User: What is the target here? The binder is a nanobody, numbered sequentially along its chain.

Target sequence: MKLFVGIDVSSKDLNVCIMNHEGDTLQSFTATNSPDGAGFIRDRVLHFSDQYGVKEIQIGMESTSVYSSSGHVFS

Starting nanobody: QVQLVESGGGLVQAGGSLRLSCAASGSISSSYDMGWYRQAPGKQRELVAAISSSGGTAYADSVKGRFTLSRDNAKNTVYLQMNSLKPEDTAVYYCNVYSNDDYWGQGTQVTVSS

Predicted structure:
């Protein structure tokens, strides 16, 4: 199973959607655009990975501002 | 070792409000996140809200604008104020502390009747 994580980055917010390969949304949430927000995304994706026995995670990011300071997720 | 004590769940009519509390105690690092997840029957456990020690927040889009998470660092306690409750909010709500490890509460039932 694959998870797809879409992240829409703005100056204040990270808008996150976690989906399966069929495009069904498993969860959506909004986090502060900060290192704290990036940590929340990583932790939530890891929790879904454990629940679904996920072997592969694809992450897509899109910036809508001049700042993408907290767009680094998952190393 | 971290111990979590949850309270504030119950039965409420749609449109009503509840306030959940979770107090953490034990050997807690200086930097940790606290928050709430929920799980309805037949569904996956999902994030409801989380807050970092520095005040950064995350909210599920389904609760944004209706739920407010606040944190009292002196008491190691988070409060989830739940307003405008809907039957879809019915679930077991779990307190979570994330640091080097995950810690989970026993869960508290929230039931919203129409």
């Amino acid at each position: 199973m694959k998870l797809f994580v879409g992240i829409d980055v703005s100056s204040k917010d990270l808008n996150v959607c976690i989906m399966n390969h069929e495009g069904d949304t498993l969860q959506s949430f909004t986090a502060t655009n900060s290192p704290d927000g990036a940590g929340f995304i990583r932790d939530r994706v890891l929790h879904f990975s454990d629940q679904y026995g996920v072997k592969e995670i694809q992450i897509g990011m899109e910036s809508t501002s001049v700042y993408s300071s907290s767009g680094h997720v998952f190393s | 070792q971290v111990q979590l004590v949850e309270s504030g769940g119950g039965l409420v009519q749609a449109g009503g409000s509840l306030r959940l509390s979770c107090a953490a105690s034990g050997s807690i690092s200086s930097s940790y996140d606290m928050g709430w997840y929920r799980q309805a029957p037949g569904k996956q456990r999902e994030l409801v809200a989380a807050i970092s020690s520095s005040g950064g927040t995350a909210y599920a889009d389904s609760v944004k604008g209706r739920f407010t998470l606040s944190r009292d660092n002196a008491k190691n306690t988070v409060y989830l104020q739940m307003n405008s409750l809907k039957p879809e909010d019915t679930a077991v709500y779990y307190c979570n502390v994330y640091s080097n490890d995950d810690y989970w509460g026993q869960g508290t039932q929230v039931t919203v009747s129409s």

Expert: It is an IS110-like transposase N-terminal domain-containing protein from Bacillales, possibly just one domain of it. The site combines a strand, around target Gln27 to Thr32, with a helix bearing Asp36, Phe40, Asp43, Arg44 and His47. All structures and binding effects discussed here are computed predictions, not measurements.

User: In CDR2, binder Ser52 rests against target Asp36 and hydrogen-bonds to it. Is S52L a neutral change for predicted binding?

Expert: Yes, neutral, so the starting design remains the template, the best so far on which each variant is built. Leucine loses the hydrogen bond but touches target Asp36 and Phe40, perhaps an even trade.

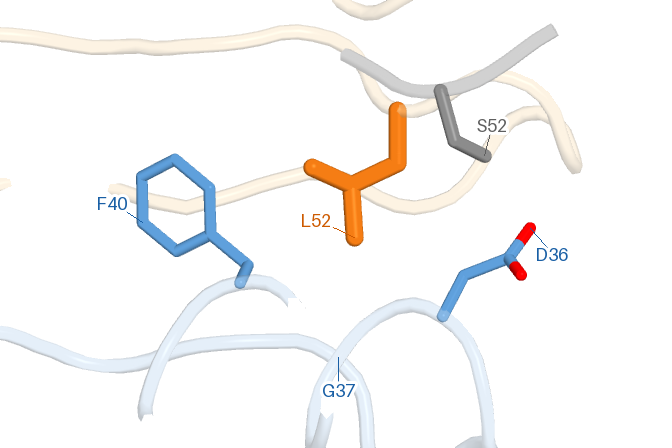
S52L beside target Asp36, Gly37 and Phe40, with the old side chain gray, the new one orange and target residues blue. Throughout, dashed lines are the polar contacts of just the one model drawn; a bond that most other predictions lack is treated as absent in the text.

User: In CDR3, binder Asp102 hydrogen-bonds to target His47, while binder Ser99 and Asp101 have no lasting contacts. Does combining S99G, D101E and D102G improve binding?

Expert: Yes, a predicted improvement, and this becomes the template. Glu101 grazes target His47, neither glycine holds a contact, and binder Tyr98 now meets target Phe40. Several other contacts disappear, so the gain has no clear explanation, and no single mutation can take credit.

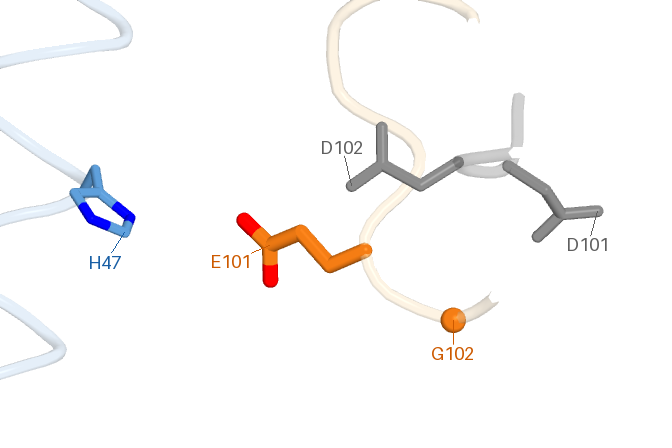
D101E and D102G near target His47, with the old binder overlaid on the new pose.

User: Binder Gly56, in CDR2, brushes target Thr32, Asp36 and Phe40. True or false: G56I would cost some binding.

Expert: True, and the predicted loss is large. The nanobody can no longer be placed reliably. This turn may need glycine's small size or backbone freedom.

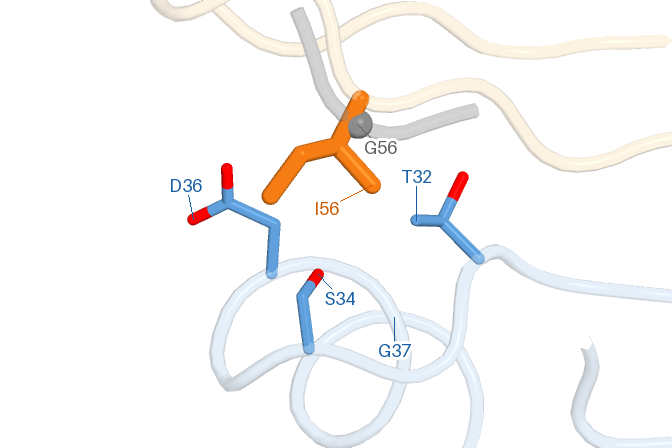
G56I overlaid on the earlier pose, near target Thr32, Ser34, Asp36 and Gly37.

User: Next door, binder Thr57 hydrogen-bonds to target Thr32 through both backbone and side chain. Good or bad for binding: T57I?

Expert: Very bad, in the prediction, with no dependable binding arrangement. A purely hydrophobic side chain may suit this polar strand edge poorly.

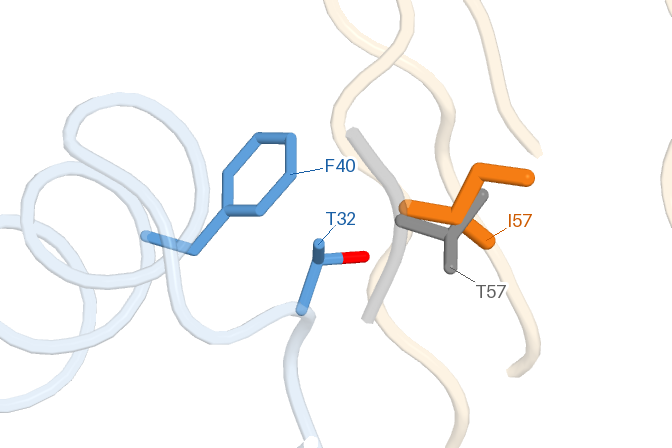
T57I overlaid on the earlier pose, near target Thr32 and Phe40.

User: Binder Ala58, also in CDR2, nestles against target Ala31 and Phe40. Would you expect A58S to destabilise the complex?

Expert: Yes, it is likely destabilised severely, and its geometry becomes uncertain. A hydroxyl is probably costly to bury between those nonpolar residues.

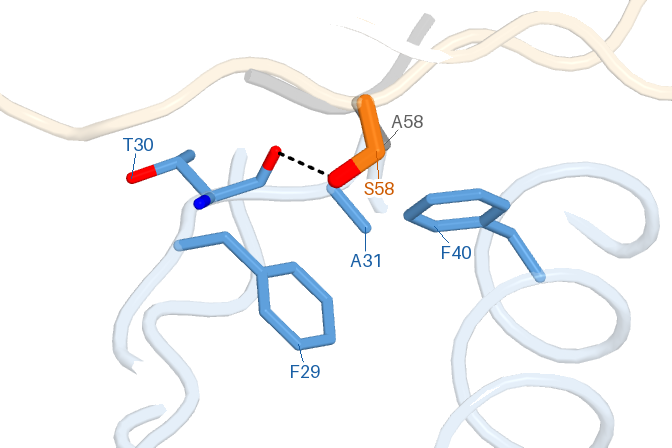
A58S beside target Phe29, Thr30, Ala31 and Phe40.

User: Is A58L, at that same contact with target Ala31 and Phe40, neutral for binding?

Expert: No, it is predicted to be highly detrimental, again without a trustworthy placement. Leucine is nonpolar but presumably too large, suggesting that both size and polarity matter here.

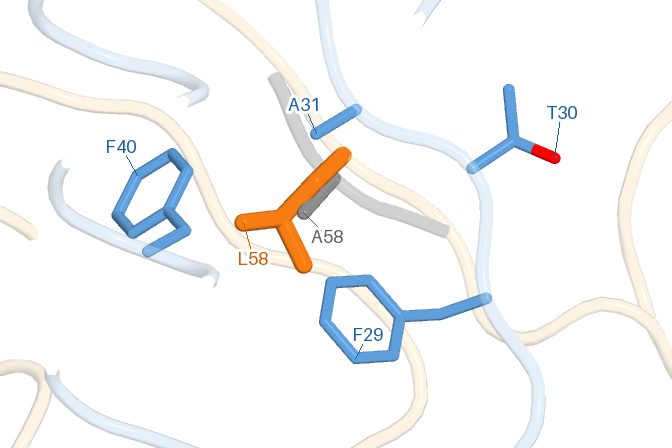
A58L overlaid on the earlier pose, near target Phe29, Ala31 and Phe40.

User: Binder Tyr59, in CDR2, pairs its backbone with that of target Thr30. Does Y59G improve binding?

Expert: No, it is a predicted regression. The pairing survives, but binder Thr57 loses its side-chain bond to target Thr32, and binder Lys64 stops leaning on target Thr30. Glycine may loosen the strand that positions them.

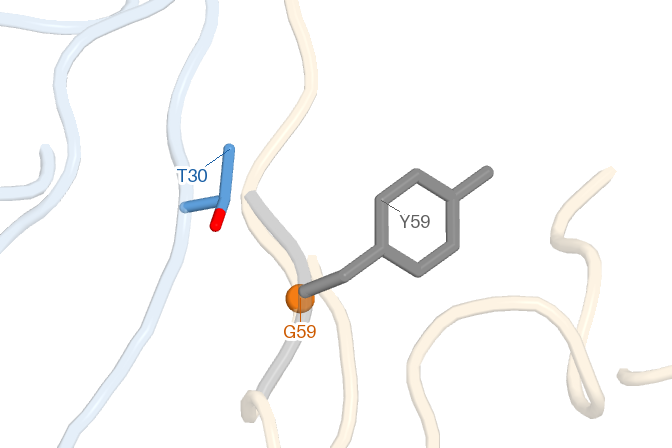
Y59G opposite target Thr30.

User: Binder Ile51, in CDR2, only skims target Phe40. True or false: I51D would cost some binding.

Expert: True, predicted binding falls sharply, and no reliable complex emerges. This position usually points into a nanobody's core, where a charge could disturb the support for CDR2.

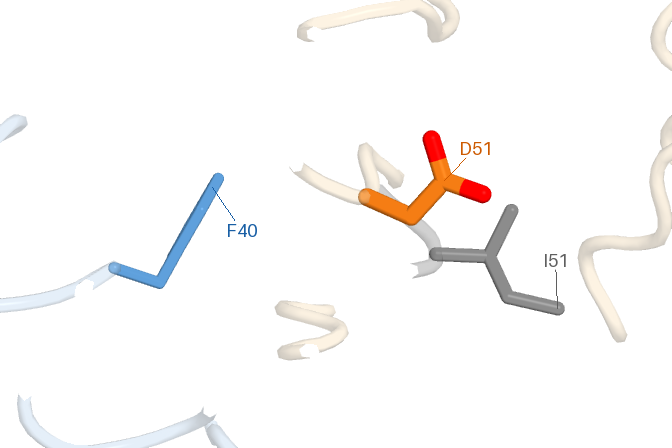
I51D near target Phe40.

User: Back to binder Thr57 and its hydrogen bonds with target Thr32. Good or bad: T57V?

Expert: Very bad for predicted binding, leaving the docking unresolved. Valine is nearly threonine's shape, with a methyl replacing the hydroxyl, so lost polarity is a likelier cause than bulk.

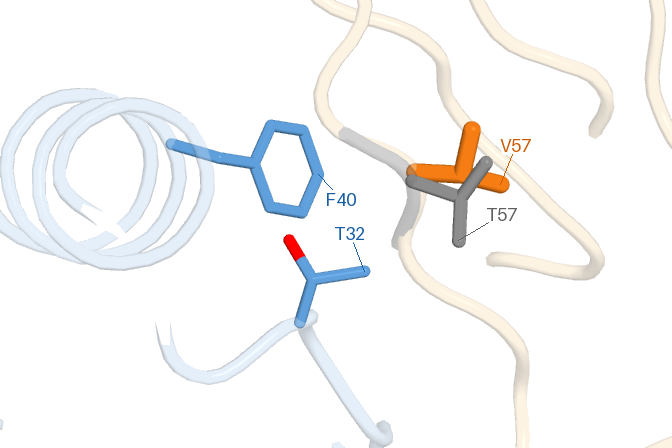
T57V beside target Thr32 and Phe40.

User: The template's Gly102, in CDR3, has no regular partner on the target. Would you expect G102N to destabilise the complex?

Expert: No, stability likely stays the same, and the template keeps glycine. Asparagine just reaches target His47. Elsewhere, gains and losses may cancel: for example, binder Asp33 gains a salt bridge with target Arg44, while binder Thr57 loses its side-chain bond to target Thr32. That bond alone therefore seems not to explain threonine's value.

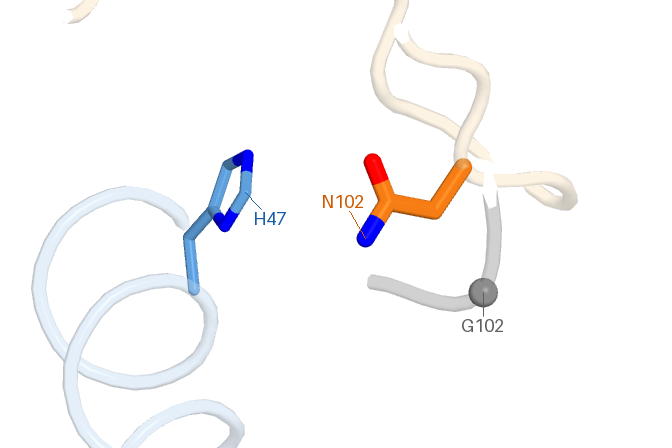
G102N near target His47, with the old binder overlaid on the new pose.

User: Binder Ser54, in CDR2, makes only glancing contact with target Asp36. Is S54T neutral for binding?

Expert: Yes, it is predicted to be neutral and is not kept. Threonine hydrogen-bonds to target Asp36, and binder Lys64 gains a salt bridge with target Asp13. Such polar contacts may barely repay the cost of displacing water.

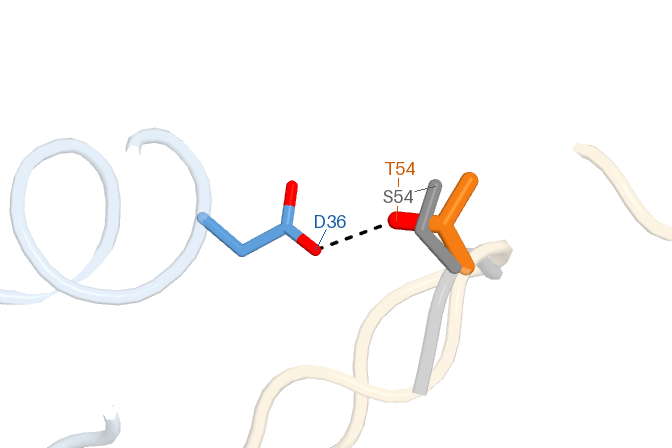
S54T beside target Asp36.

User: Binder Ser52 still touches and hydrogen-bonds to target Asp36. Does S52G improve binding?

Expert: Yes, a predicted improvement, and it joins the template. Gly52 hardly contacts target Asp36 and Phe40, but the backbones of binder Ser54 and Gly55 now bond to that aspartate. Removing the side chain plausibly lets the loop settle around the carboxylate, which leucine would not allow.

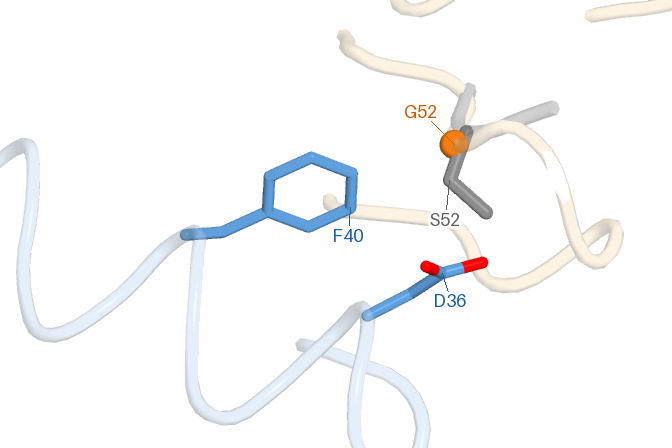
S52G near target Asp36 and Phe40.

User: So binder Ser54 now holds target Asp36 through its backbone. True or false: S54L would cost some binding.

Expert: False; predicted binding is retained, and the template is unchanged. Leucine keeps the backbone bond and lies against target Pro35 and Asp36. As with threonine, side-chain identity seems to matter little here.

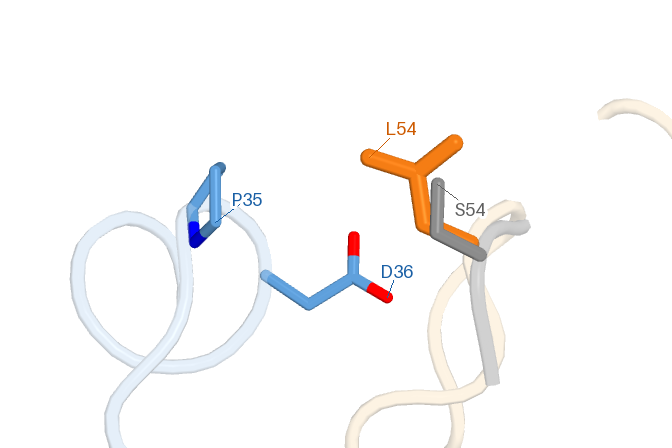
S54L beside target Pro35 and Asp36.

User: Binder Gly99, in CDR3, has no persistent target contact. Good or bad for binding: G99Y?

Expert: Neither, as modelled, so glycine stays. Tyrosine hydrogen-bonds to target Arg42 and rests on it and Asp43, while binder Thr57 loses its side-chain bond to target Thr32. The changes may offset one another.

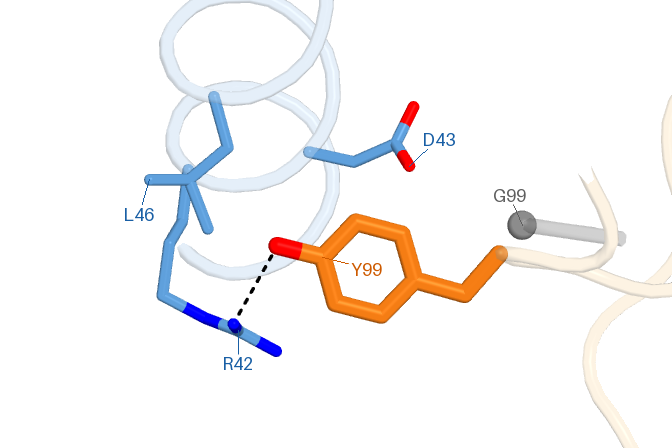
G99Y near target Arg42, Asp43 and Leu46.

User: In this template, the backbone of binder Gly56 bonds to target Asp36. Would you expect G56F to destabilise the complex?

Expert: Yes, it is likely destabilised. The ring contacts target Asp36, Gly37 and Phe40, but binder positions 54 to 56 all lose their backbone bonds to the aspartate. The new packing and a side-chain bond from binder Ser54 apparently cannot compensate.

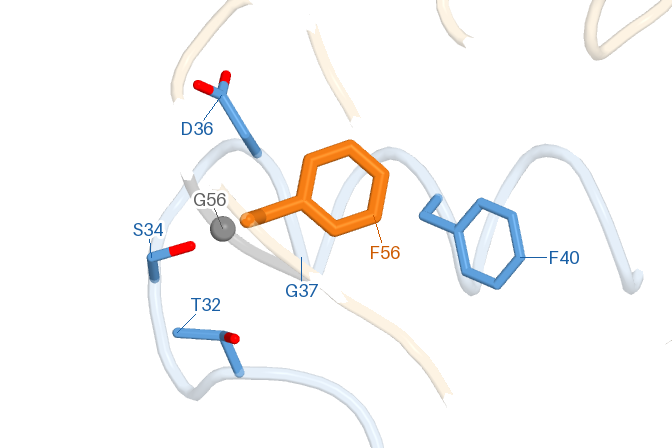
G56F among target Thr32, Ser34, Asp36, Gly37 and Phe40.

User: Is G56R, replacing that same glycine bonded to target Asp36, neutral for binding?

Expert: No, it is strongly detrimental in the prediction, with no credible docked arrangement. Although arginine could complement the aspartate's charge, it probably fits this turn poorly, as isoleucine and phenylalanine seem to.

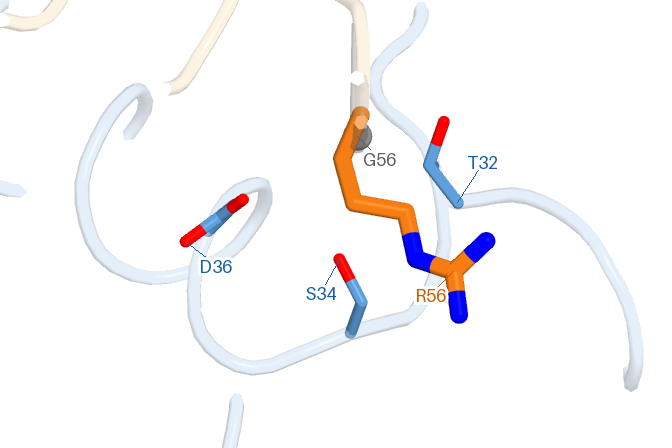
G56R near target Thr32, Ser34 and Asp36.

User: Binder Ala50, at the start of CDR2, sits against target Phe40. Does A50Y improve binding?

Expert: No, it is a large predicted regression. Tyrosine still meets target Phe40, but binder Tyr98 loses a hydrogen bond to that residue's backbone, and binder Glu101 loses a salt bridge with target Arg44. The extra bulk may push the helix away from CDR3.

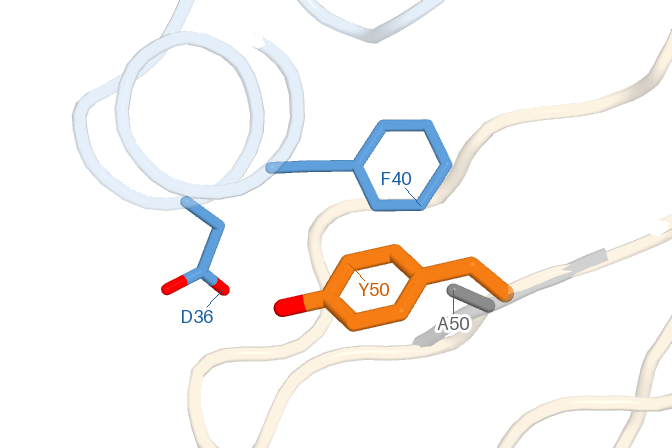
A50Y beside target Asp36 and Phe40.

User: Besides that hydrogen bond, binder Tyr98 in CDR3 presses against target Phe40 and Asp43. True or false: Y98I would cost some binding.

Expert: False; it gains predicted binding and enters the template. Isoleucine keeps only the contact with target Asp43, while binder Glu101 gains a hydrogen bond to target His47. A smaller side chain may let CDR3 sit more comfortably along the helix.

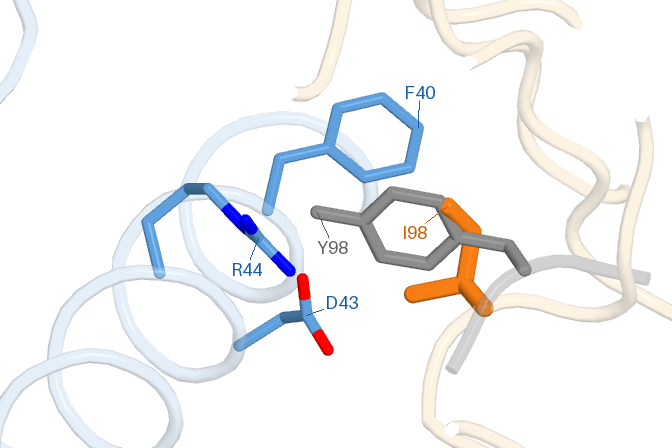
Y98I near target Phe40, Asp43 and Arg44.

User: With binder Ile98 resting on target Asp43, is I98W good or bad for binding?

Expert: Very bad, by the prediction. Tryptophan touches target Phe40, Asp43 and Arg44 and hydrogen-bonds to the aspartate, so the contacts do not explain the loss. Crowding is possible, and would fit isoleucine also outperforming tyrosine.

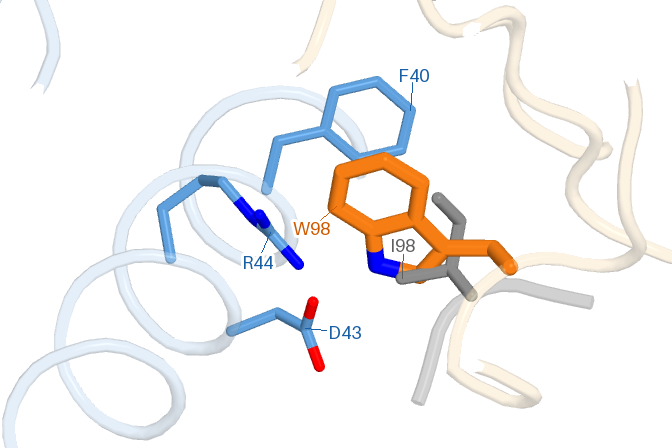
I98W beside target Phe40, Asp43 and Arg44.

User: Which design is best overall?

Expert: The template carrying S52G, Y98I, S99G, D101E and D102G. Its predicted binding is far better than the starting design's, and its interface is modelled with confidence.

Final nanobody: QVQLVESGGGLVQAGGSLRLSCAASGSISSSYDMGWYRQAPGKQRELVAAIGSSGGTAYADSVKGRFTLSRDNAKNTVYLQMNSLKPEDTAVYYCNVIGNEGYWGQGTQVTVSS

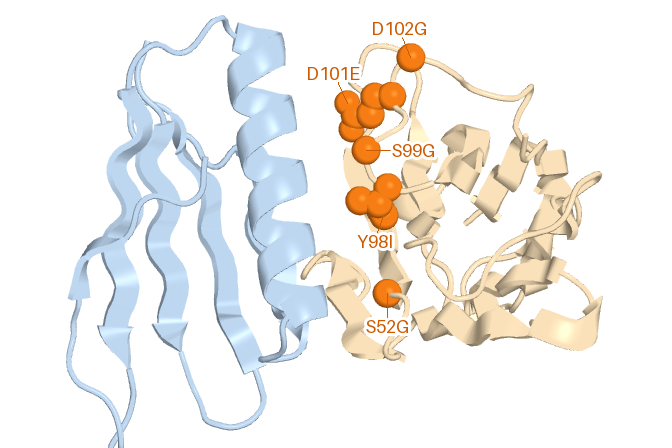
The whole final complex, with the target pale blue, the binder pale orange and side chains that differ from the start as orange spheres.

User: What does this target want from a binder?

Expert: The predictions favor backbone pairing along its strand, with binder Thr57, Tyr59 and Asp61 opposite target Thr32, Thr30 and Ser28. They prefer polar threonine to valine or isoleucine at binder position 57, and tyrosine to glycine at 59.

At the helix, they favor small binder residues: Ala50 and Ala58 against target Phe40, and Gly52 and Gly56 in a loop whose backbone cradles target Asp36. In CDR3, they favor medium-sized Ile98 against target Asp43. Binder Glu101 reaches target Arg44 and His47, although its own contribution is never isolated. Binder positions 54, 99 and 102 tolerate the alternatives tried.

They argue against bulk at binder positions 50, 56 and 58, a hydroxyl at 58, aspartate at 51 and tryptophan at 98. On this surface, room for the backbone to fit appears to matter more than extra side-chain contacts.